# Substitutions in a nanobody against an actinomycete NIPSNAP domain-containing protein

Target, a NIPSNAP domain-containing protein from Actinomycetes (possibly a single domain of it): MIYELREYTVIPGRMPELVKRFNEYTLRLFKKHDIDCVFCTLTAIGENSHNELIYVVRFESSADRDEKWTTFVADPEWVEALELSEKAAGGPLVSSIRNRILSSAAFE

Starting binder, a nanobody (VHH): QLQLVESGGGLVQAGGSMRLSCAASGTFNVILMGWHRQAPGKQRELVAKILGGSTSYDDSVKGRFTISRDNTKNTVYLQMNSLKVEDTAVYYCAALSDFGYAEYYWGQGTQVTVSS

The predicted pose of the binder on its target:
């Protein structure tokens, strides 16, 4: 099992549209493509509070990750979700994404 | 990182033609490429996109604009014919890759000005 932490830096004023896209498309399409979303949260306090969405997804391996992201981004429904959300907002929702691939360890 | 470099913009008379190019630099697998435009005082809007050989166009440009792609160079082209004054805008290249992102990468934009 590997985990991927994703940190979206959101363009000011566009967080509501990003949350809407997550609720209407992103989380459902994760299920469609067997991408296990562990949690999805907003940064309440800290650097980039109000403008940061953080989520973690889980994969069986690096090969599993590469396959699933490839099929997800090629899905015409996802492409439509990007276009509809950006049309509604008047432009891109996200200015940058940071990610980390994380491994499990035995913690006691 | 994916970088997009646009070229080919400029000034053209109404009824004329222009070709835009956009090269994607990087080692990423680029799934979708396309063109958007933003006229003064208006929101950015989709013009054309190409995904796996399938093309899609905004109704305002159908029959006049043609998108094509050279996958070996990760380069997308927009052939714009029968240009109208209302096509005046900054044209942005967009790409969607499978490497760590599910969001569009954007070019810097190139100005297209259509004079009457």
């Amino acid at each position: 099992m590997i985990y991927e932490l994703r940190e979206y830096t959101v363009i000011p004023g566009r967080m509501p549209e990003l949350v809407k896209r997550f609720n209407e498309y992103t989380l459902r399409l994760f299920k469609k493509h067997d991408i296990d979303c562990v949690f999805c949260t907003l940064t309440a306090i800290g650097e980039n509070s109000h403008n940061e969405l953080i989520y973690v997804v889980r994969f069986e391996s690096s090969a599993d990750r590469d396959e699933k992201w490839t099929t997800f981004v090629a899905d015409p429904e996802w492409v439509e979700a990007l276009e509809l959300s950006e049309k509604a907002a008047g432009g891109p929702l996200v200015s940058s994404i940071r990610n980390r691939i994380l491994s499990s360890a035995a913690f006691e | 990182q994916l970088q997009l470099v646009e070229s080919g913009g400029g000034l053209v008379q109404a009824g004329g033609s222009m070709r835009l190019s956009c090269a994607a630099s990087g080692t990423f697998n680029v799934i979708l490429m396309g063109w958007h435009r933003q006229a003064p005082g208006k929101q950015r809007e989709l013009v054309a996109k190409i995904l796996g050989g399938s093309t899609s166009y905004d109704d305002s440009v159908k029959g006049r604009f043609t998108i094509s792609r050279d996958n070996t160079k990760n380069t997308v082209y927009l052939q714009m014919n029968s240009l109208k004054v209302e096509d005046t805008a900054v044209y942005y290249c967009a790409a969607l890759s499978d490497f760590g992102y599910a969001e569009y990468y954007w070019g810097q934009g190139t100005q297209v000005t259509v004079s009457s």

The site combined target helices, including V73, W78, L82 and E83, with strand residues R6 and I97. The binder's CDR3 made most of the contacts, and binder K49 and E103 formed salt bridges with target E83 and R21, respectively. All structures and binding outcomes here were computed, not measured.

Numbering is sequential along each chain and follows no antibody scheme. Each binder mutant was built on, and compared with, the best design up to that point, called the reference.

## I31→V/Y104→F

Together, I31→V in CDR1 and Y104→F in CDR3 were predicted to stabilize the complex. The shorter valine still touched target A74 but no longer reached V73. Phenylalanine kept the ring against target L82 and E83, while giving up the hydroxyl and the hydrogen bond to E83.

Elsewhere, binder Q43 traded contact with target G90 for a hydrogen bond to the target K87 backbone, binder A102 met target W69, and binder W106 hydrogen-bonded to target E86. The binder may have settled into a better fit, though neither substitution was tested alone. This mutant became the reference.

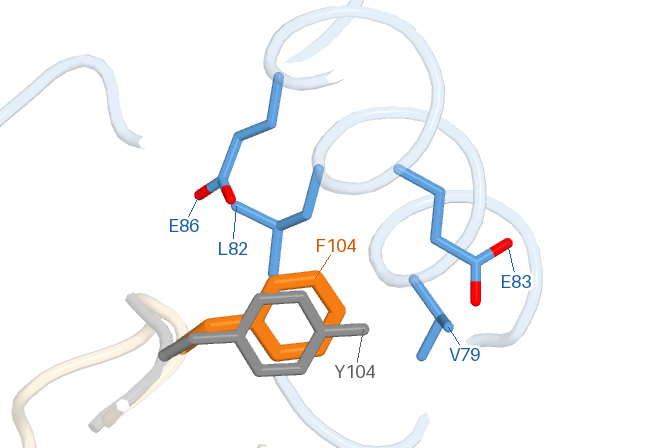
Y104→F, with the old side chain in gray, the new one in orange, and target V79, L82, E83 and E86 in blue. Throughout, dashed lines are the polar contacts of just the one model drawn; the text counts only contacts that most of the models share.

## V31→Y/Y101→N

The mutant V31→Y/Y101→N was predicted to destabilize the complex. The CDR1 tyrosine spread over target T70, V73 and A74, but in CDR3 the small, polar asparagine lost the packing against target I97, keeping only a backbone hydrogen bond to target R6. The hydrogen bonds from binder Q43 and W106 also disappeared. Broader CDR1 contact apparently did not offset these losses, and the pair was dropped.

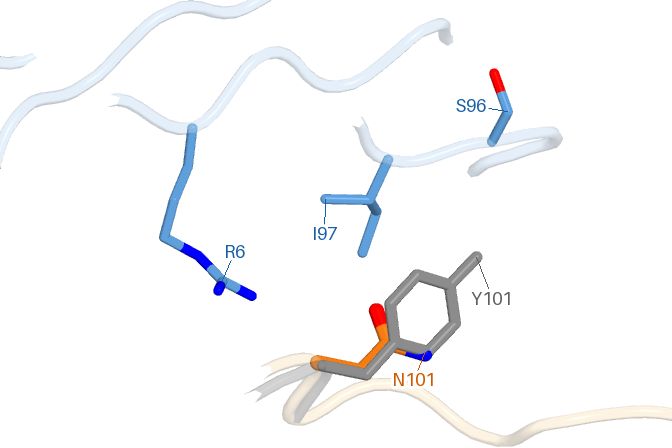
Y101→N beside target R6, S96 and I97.

## E103→D

On its own, E103→D in CDR3 was predicted to destabilize the complex greatly. The glutamate had paired with target R21 and lain against target I97, despite the like charge of target E86 nearby. No reliable pose emerged for the mutant. Aspartate has the same charge but is one methylene shorter, so reach seemed to matter in this version of the loop. The reference stood.

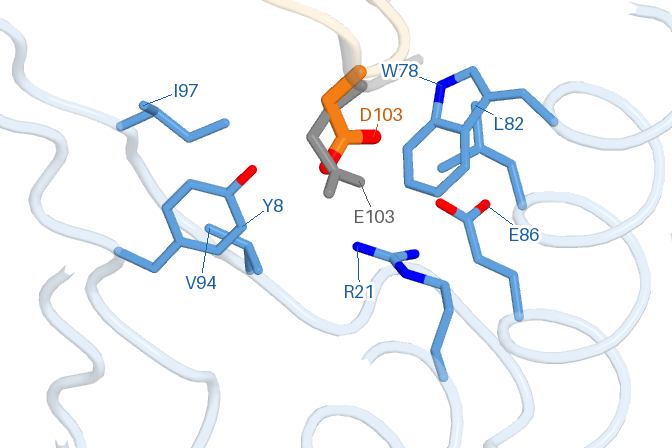
E103→D among target Y8, R21, W78, L82, E86, V94 and I97.

## E103→I/F104→Y

Combining E103→I with F104→Y was predicted to destabilize the complex severely. The binder could not be placed with confidence. Isoleucine cannot form the salt bridge to target R21, whereas tyrosine merely restored the starting residue beside target L82 and E83. Binder position 103 was therefore the likelier cause, although the pair did not isolate it. Neither substitution was kept.

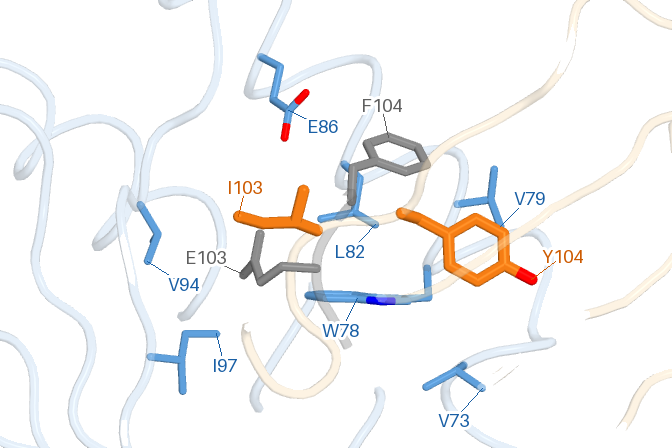
E103→I/F104→Y with target V73, W78, V79, L82, E86, V94 and I97.

## L96→W/G100→D

For L96→W/G100→D, both in CDR3, the prediction was a strongly destabilized complex. The leucine had rested on target L82, and the glycine backbone had hydrogen-bonded to target R6. The mutant's binding geometry was uncertain. A bulky indole may have crowded the helix, or aspartate may have disturbed a loop shape that suited glycine. Both were discarded.

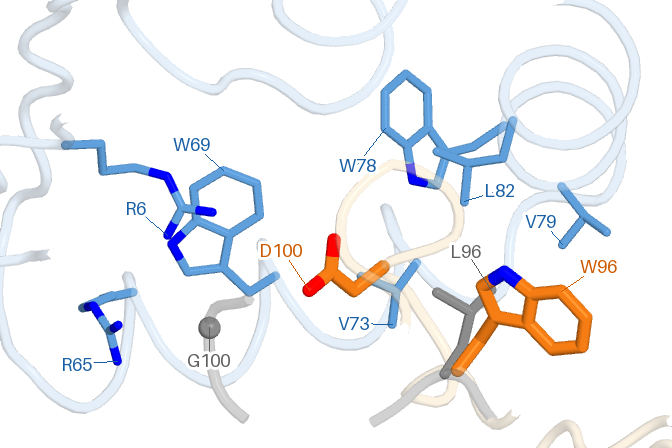
L96→W/G100→D laid onto the reference pose, with target R6, R65, W69, V73, W78, V79 and L82.

## S54→V

S54→V in CDR2 left the predicted stability essentially unchanged. Neither serine nor valine made lasting contact with the target, so the added hydrophobic surface presumably had nothing to bury against. Binder A102 lost its contact with target W69 at no evident cost. The reference kept serine.

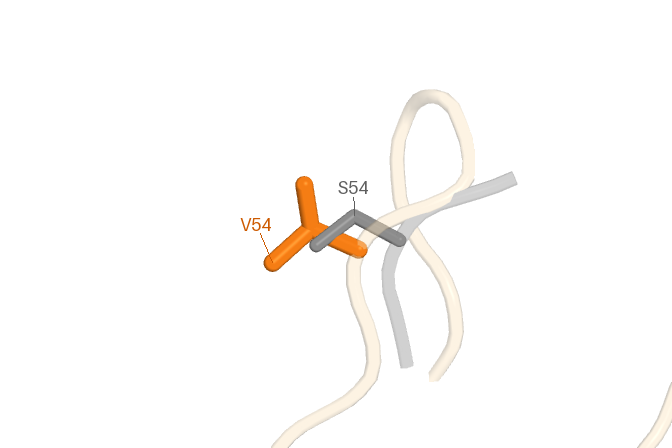
S54→V, with no target residue close enough to draw.

## D98→W/F104→S

The CDR3 pair D98→W/F104→S was predicted to destabilize the complex by a wide margin. In the reference, the aspartate touched target T70 and the phenylalanine covered target L82 and E83; the mutant gave no dependable pose. Serine would leave that helix surface largely uncovered, and tryptophan might not fit beside target T70. Either could explain the result, and neither was retained.

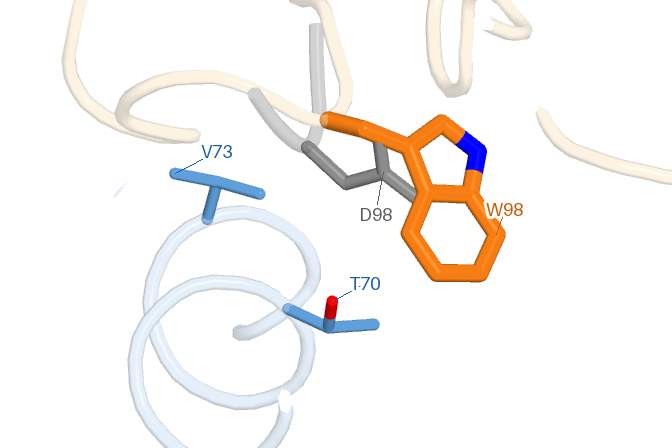
D98→W laid onto the reference pose, beside target T70 and V73.

## S56→T

S56→T in CDR2 was predicted to stabilize the complex. Neither residue engaged the target consistently, so the contacts did not explain the gain. Threonine's branched side chain generally suits β-strands, making an effect on the nanobody's own structure one possibility. The mutant became the reference.

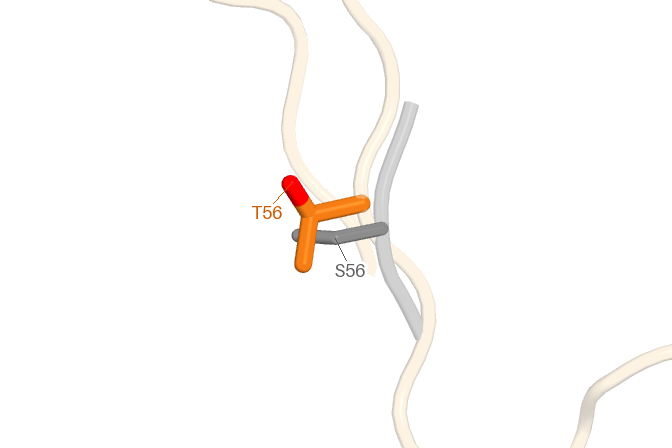
S56→T, with no target residue near enough to appear.

## E103→G

With E103→G, the complex was predicted to be greatly destabilized. Glycine removed both the carboxylate that met target R21 and the aliphatic stem that lay on target I97, and no trustworthy pose remained. Extra flexibility in CDR3 may have added to the cost. The glutamate stayed.

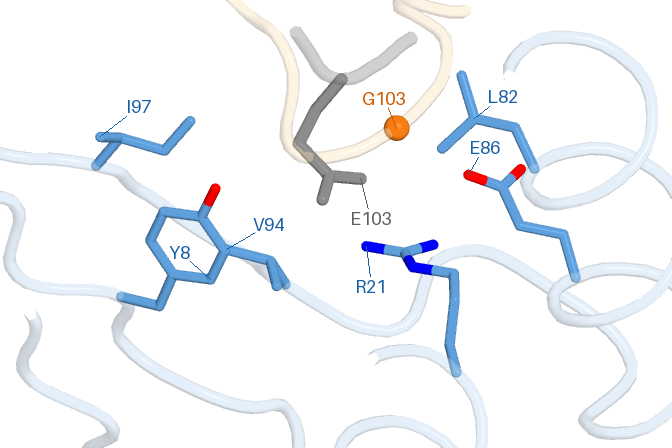
E103→G with target Y8, R21, L82, E86, V94 and I97.

## S97→D/Y101→R

Introducing S97→D/Y101→R into CDR3 was predicted to stabilize the complex greatly. Aspartate only grazed target V73, as serine had. Arginine kept the backbone hydrogen bond to target R6 but lost the tyrosine's packing on target I97. The backbone of binder F99 gained a hydrogen bond to target R65, while binder L96 and D98 lost contact with target V73 and T70, respectively.

Neither new side chain gained a target partner, so the benefit may have come from a change in how the loop sat. The credit could not be divided between them, and both entered the reference.

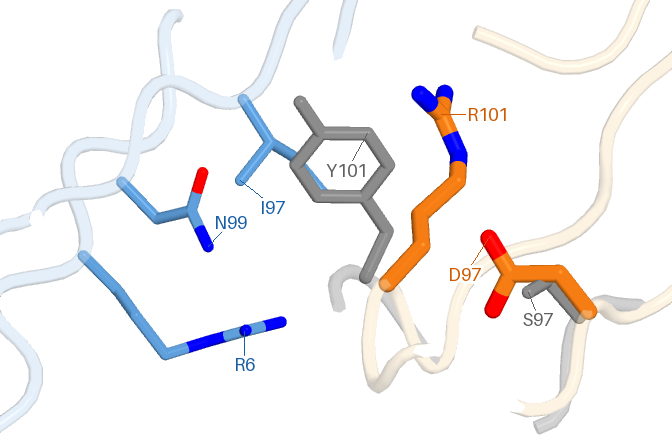
S97→D/Y101→R with target R6, I97 and N99.

## D97→G/A102→S

D97→G/A102→S was predicted to destabilize the complex sharply. Glycine still only brushed target V73. The alanine had nestled among target W69, F72 and W78; serine kept the packing and backbone bond with W78, but left the other rings and hydrogen-bonded to target R6 and Y8.

Binder F99 and R101 lost their backbone bonds to target R65 and R6, and binder L51 left target V79, although binder L96 regained target V73. A hydroxyl in the aromatic pocket may have displaced the loop, or glycine may have loosened it. Despite its new hydrogen bonds, the mutant was set aside.

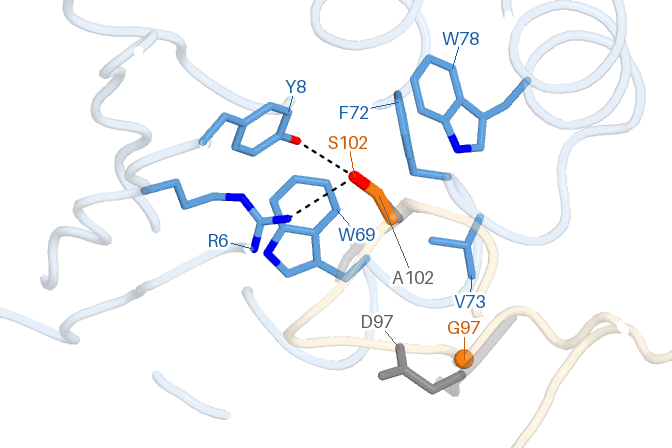
D97→G/A102→S among target R6, Y8, W69, F72, V73 and W78.

## E103→Y/F104→K

The mutant E103→Y/F104→K brought a large predicted destabilization. Its placement was too uncertain to read contacts from. Tyrosine removed the charge that paired with target R21, and lysine replaced the ring on target L82 with a flexible, charged chain. Any attraction to target E83 or E86 was apparently insufficient, and the reference was unchanged.

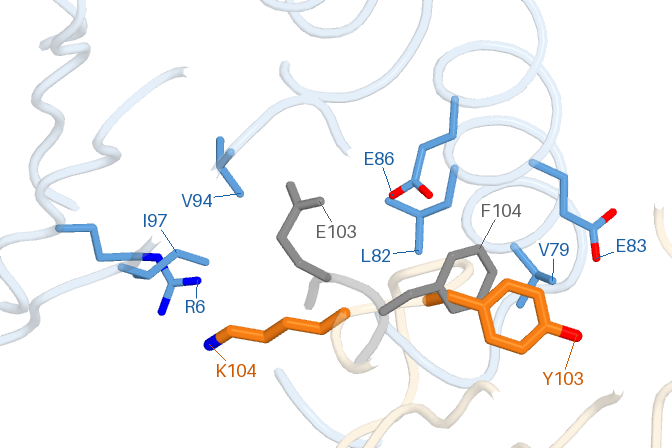
E103→Y/F104→K laid onto the reference pose, with target R6, V79, L82, E83, E86, V94 and I97.

## G52→R

G52→R in CDR2 was predicted to be roughly neutral. Arginine reached target A74, where glycine had made no persistent contact. Touching a small methyl group probably offered little return for restraining a long side chain, and the substitution was not adopted.

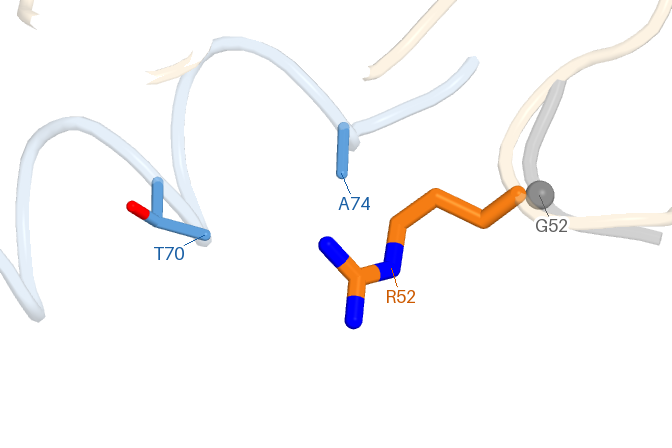
G52→R beside target T70 and A74.

## D97→L

The single substitution D97→L was predicted to destabilize the complex severely. Aspartate had made only glancing contact with target V73, yet leucine left the binder without a well-defined pose. Direct contacts did not account for this. A small polar residue here may help shape CDR3, and the reference kept aspartate.

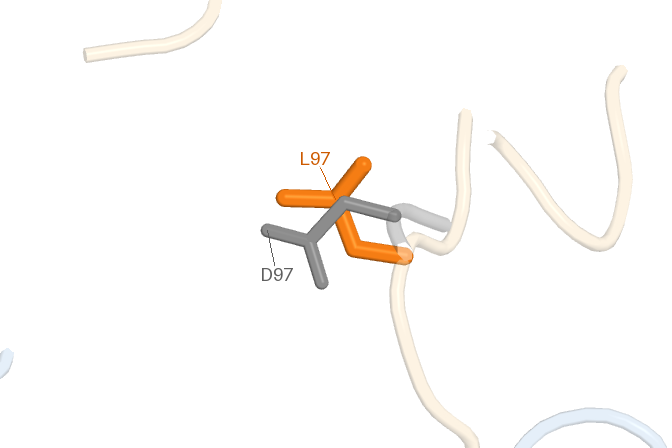
D97→L laid onto the reference pose, with no target residue close enough to show.

## F99→S

F99→S in CDR3 was predicted to stabilize the complex. The hydrogen bond to target R65 came from the binder backbone and survived, while binder D98 regained contact with target T70. The phenyl ring had shown no packing against the target, so a small polar residue may have suited this spot better. The mutant became the reference.

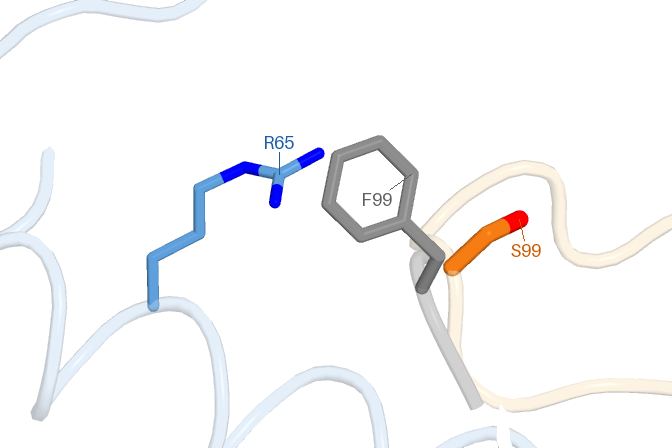
F99→S next to target R65.

## D98→G/E103→D

D98→G/E103→D was predicted neither to stabilize nor to destabilize the complex appreciably. Glycine only skimmed target D66, W69 and T70. The new aspartate stayed on target I97 and near E86, but lost the salt bridge to target R21 and contact with V94. Binder Q43 moved from target K87 to G90, and binder L51 left target V79.

E103→D alone had been very costly in an earlier reference. The glycine or the substitutions adopted since may have made it tolerable, so the salt bridge was not needed in every background. The pair was not carried forward.

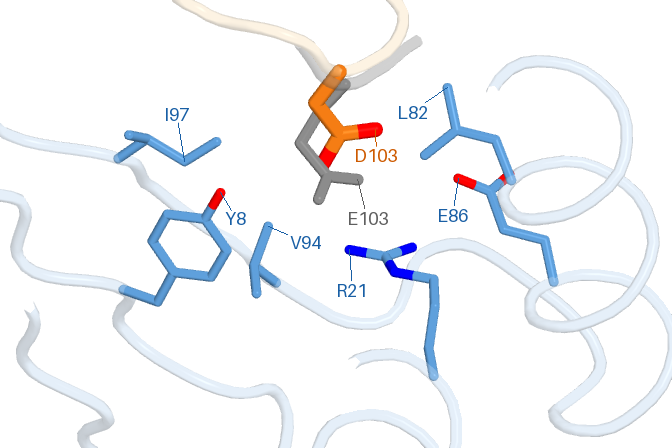
E103→D with target Y8, R21, L82, E86, V94 and I97.

## L51→A

L51→A in CDR2 was predicted to destabilize the complex. Leucine had spanned a nonpolar patch formed by target A74, P76 and V79, whereas alanine made no sustained contact. Lost hydrophobic packing was the likely cause, and leucine was retained.

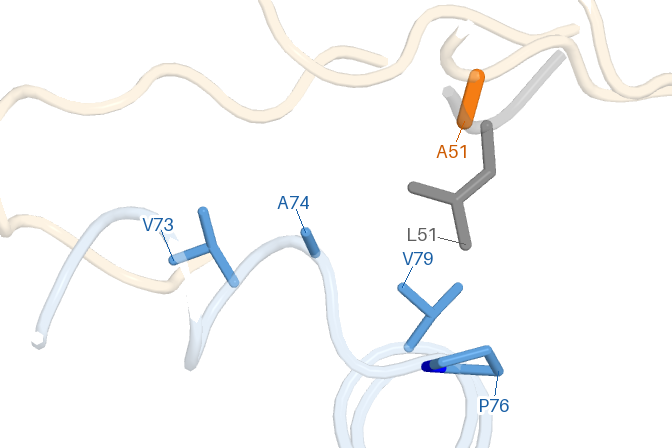
L51→A facing target V73, A74, P76 and V79.

## I31→V/S56→T/S97→D/F99→S/Y101→R/Y104→F

The best design overall carried these six substitutions and was predicted to form a much more stable complex than the starting nanobody, with a confidently modelled interface.

Final sequence: QLQLVESGGGLVQAGGSMRLSCAASGTFNVVLMGWHRQAPGKQRELVAKILGGSTTYDDSVKGRFTISRDNTKNTVYLQMNSLKVEDTAVYYCAALDDSGRAEFYWGQGTQVTVSS

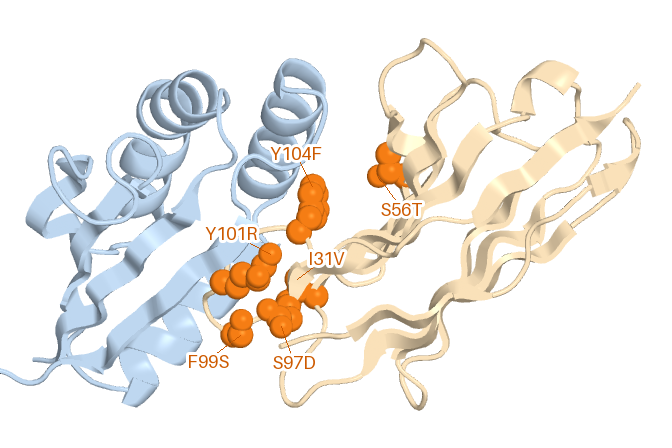
The whole final complex, with the target in pale blue, the binder in pale orange, and side chains that differ from the start as orange spheres.

## What the target wants from a binder

The predictions favored a CDR3 whose backbone at positions 99 to 102 hydrogen-bonded to target R65, R6 and W78, with a small nonpolar alanine at 102 among target W69, F72 and W78. They favored serine over phenylalanine at binder position 99, and the binder pair D97/R101, probably through loop shape. Glutamate was the safest choice at binder position 103, reaching target R21 while lying on V94 and I97.

Along the helices, the favored binder placed F104 and L96 on target L82, L51 on target A74, P76 and V79, and V31 beside target V73 and A74. Binder L32, Q43, K49 and W106 also contacted the target but were never varied. Away from the interface, binder T56 helped for unclear reasons.

The predictions argued against glycine at binder position 103, leucine at 97 and alanine at 51. With less certainty, because they came in pairs, they also disfavored other uncharged residues at 103, loss of the ring at 104, tryptophan at 96 or 98, aspartate at 100 and serine at 102.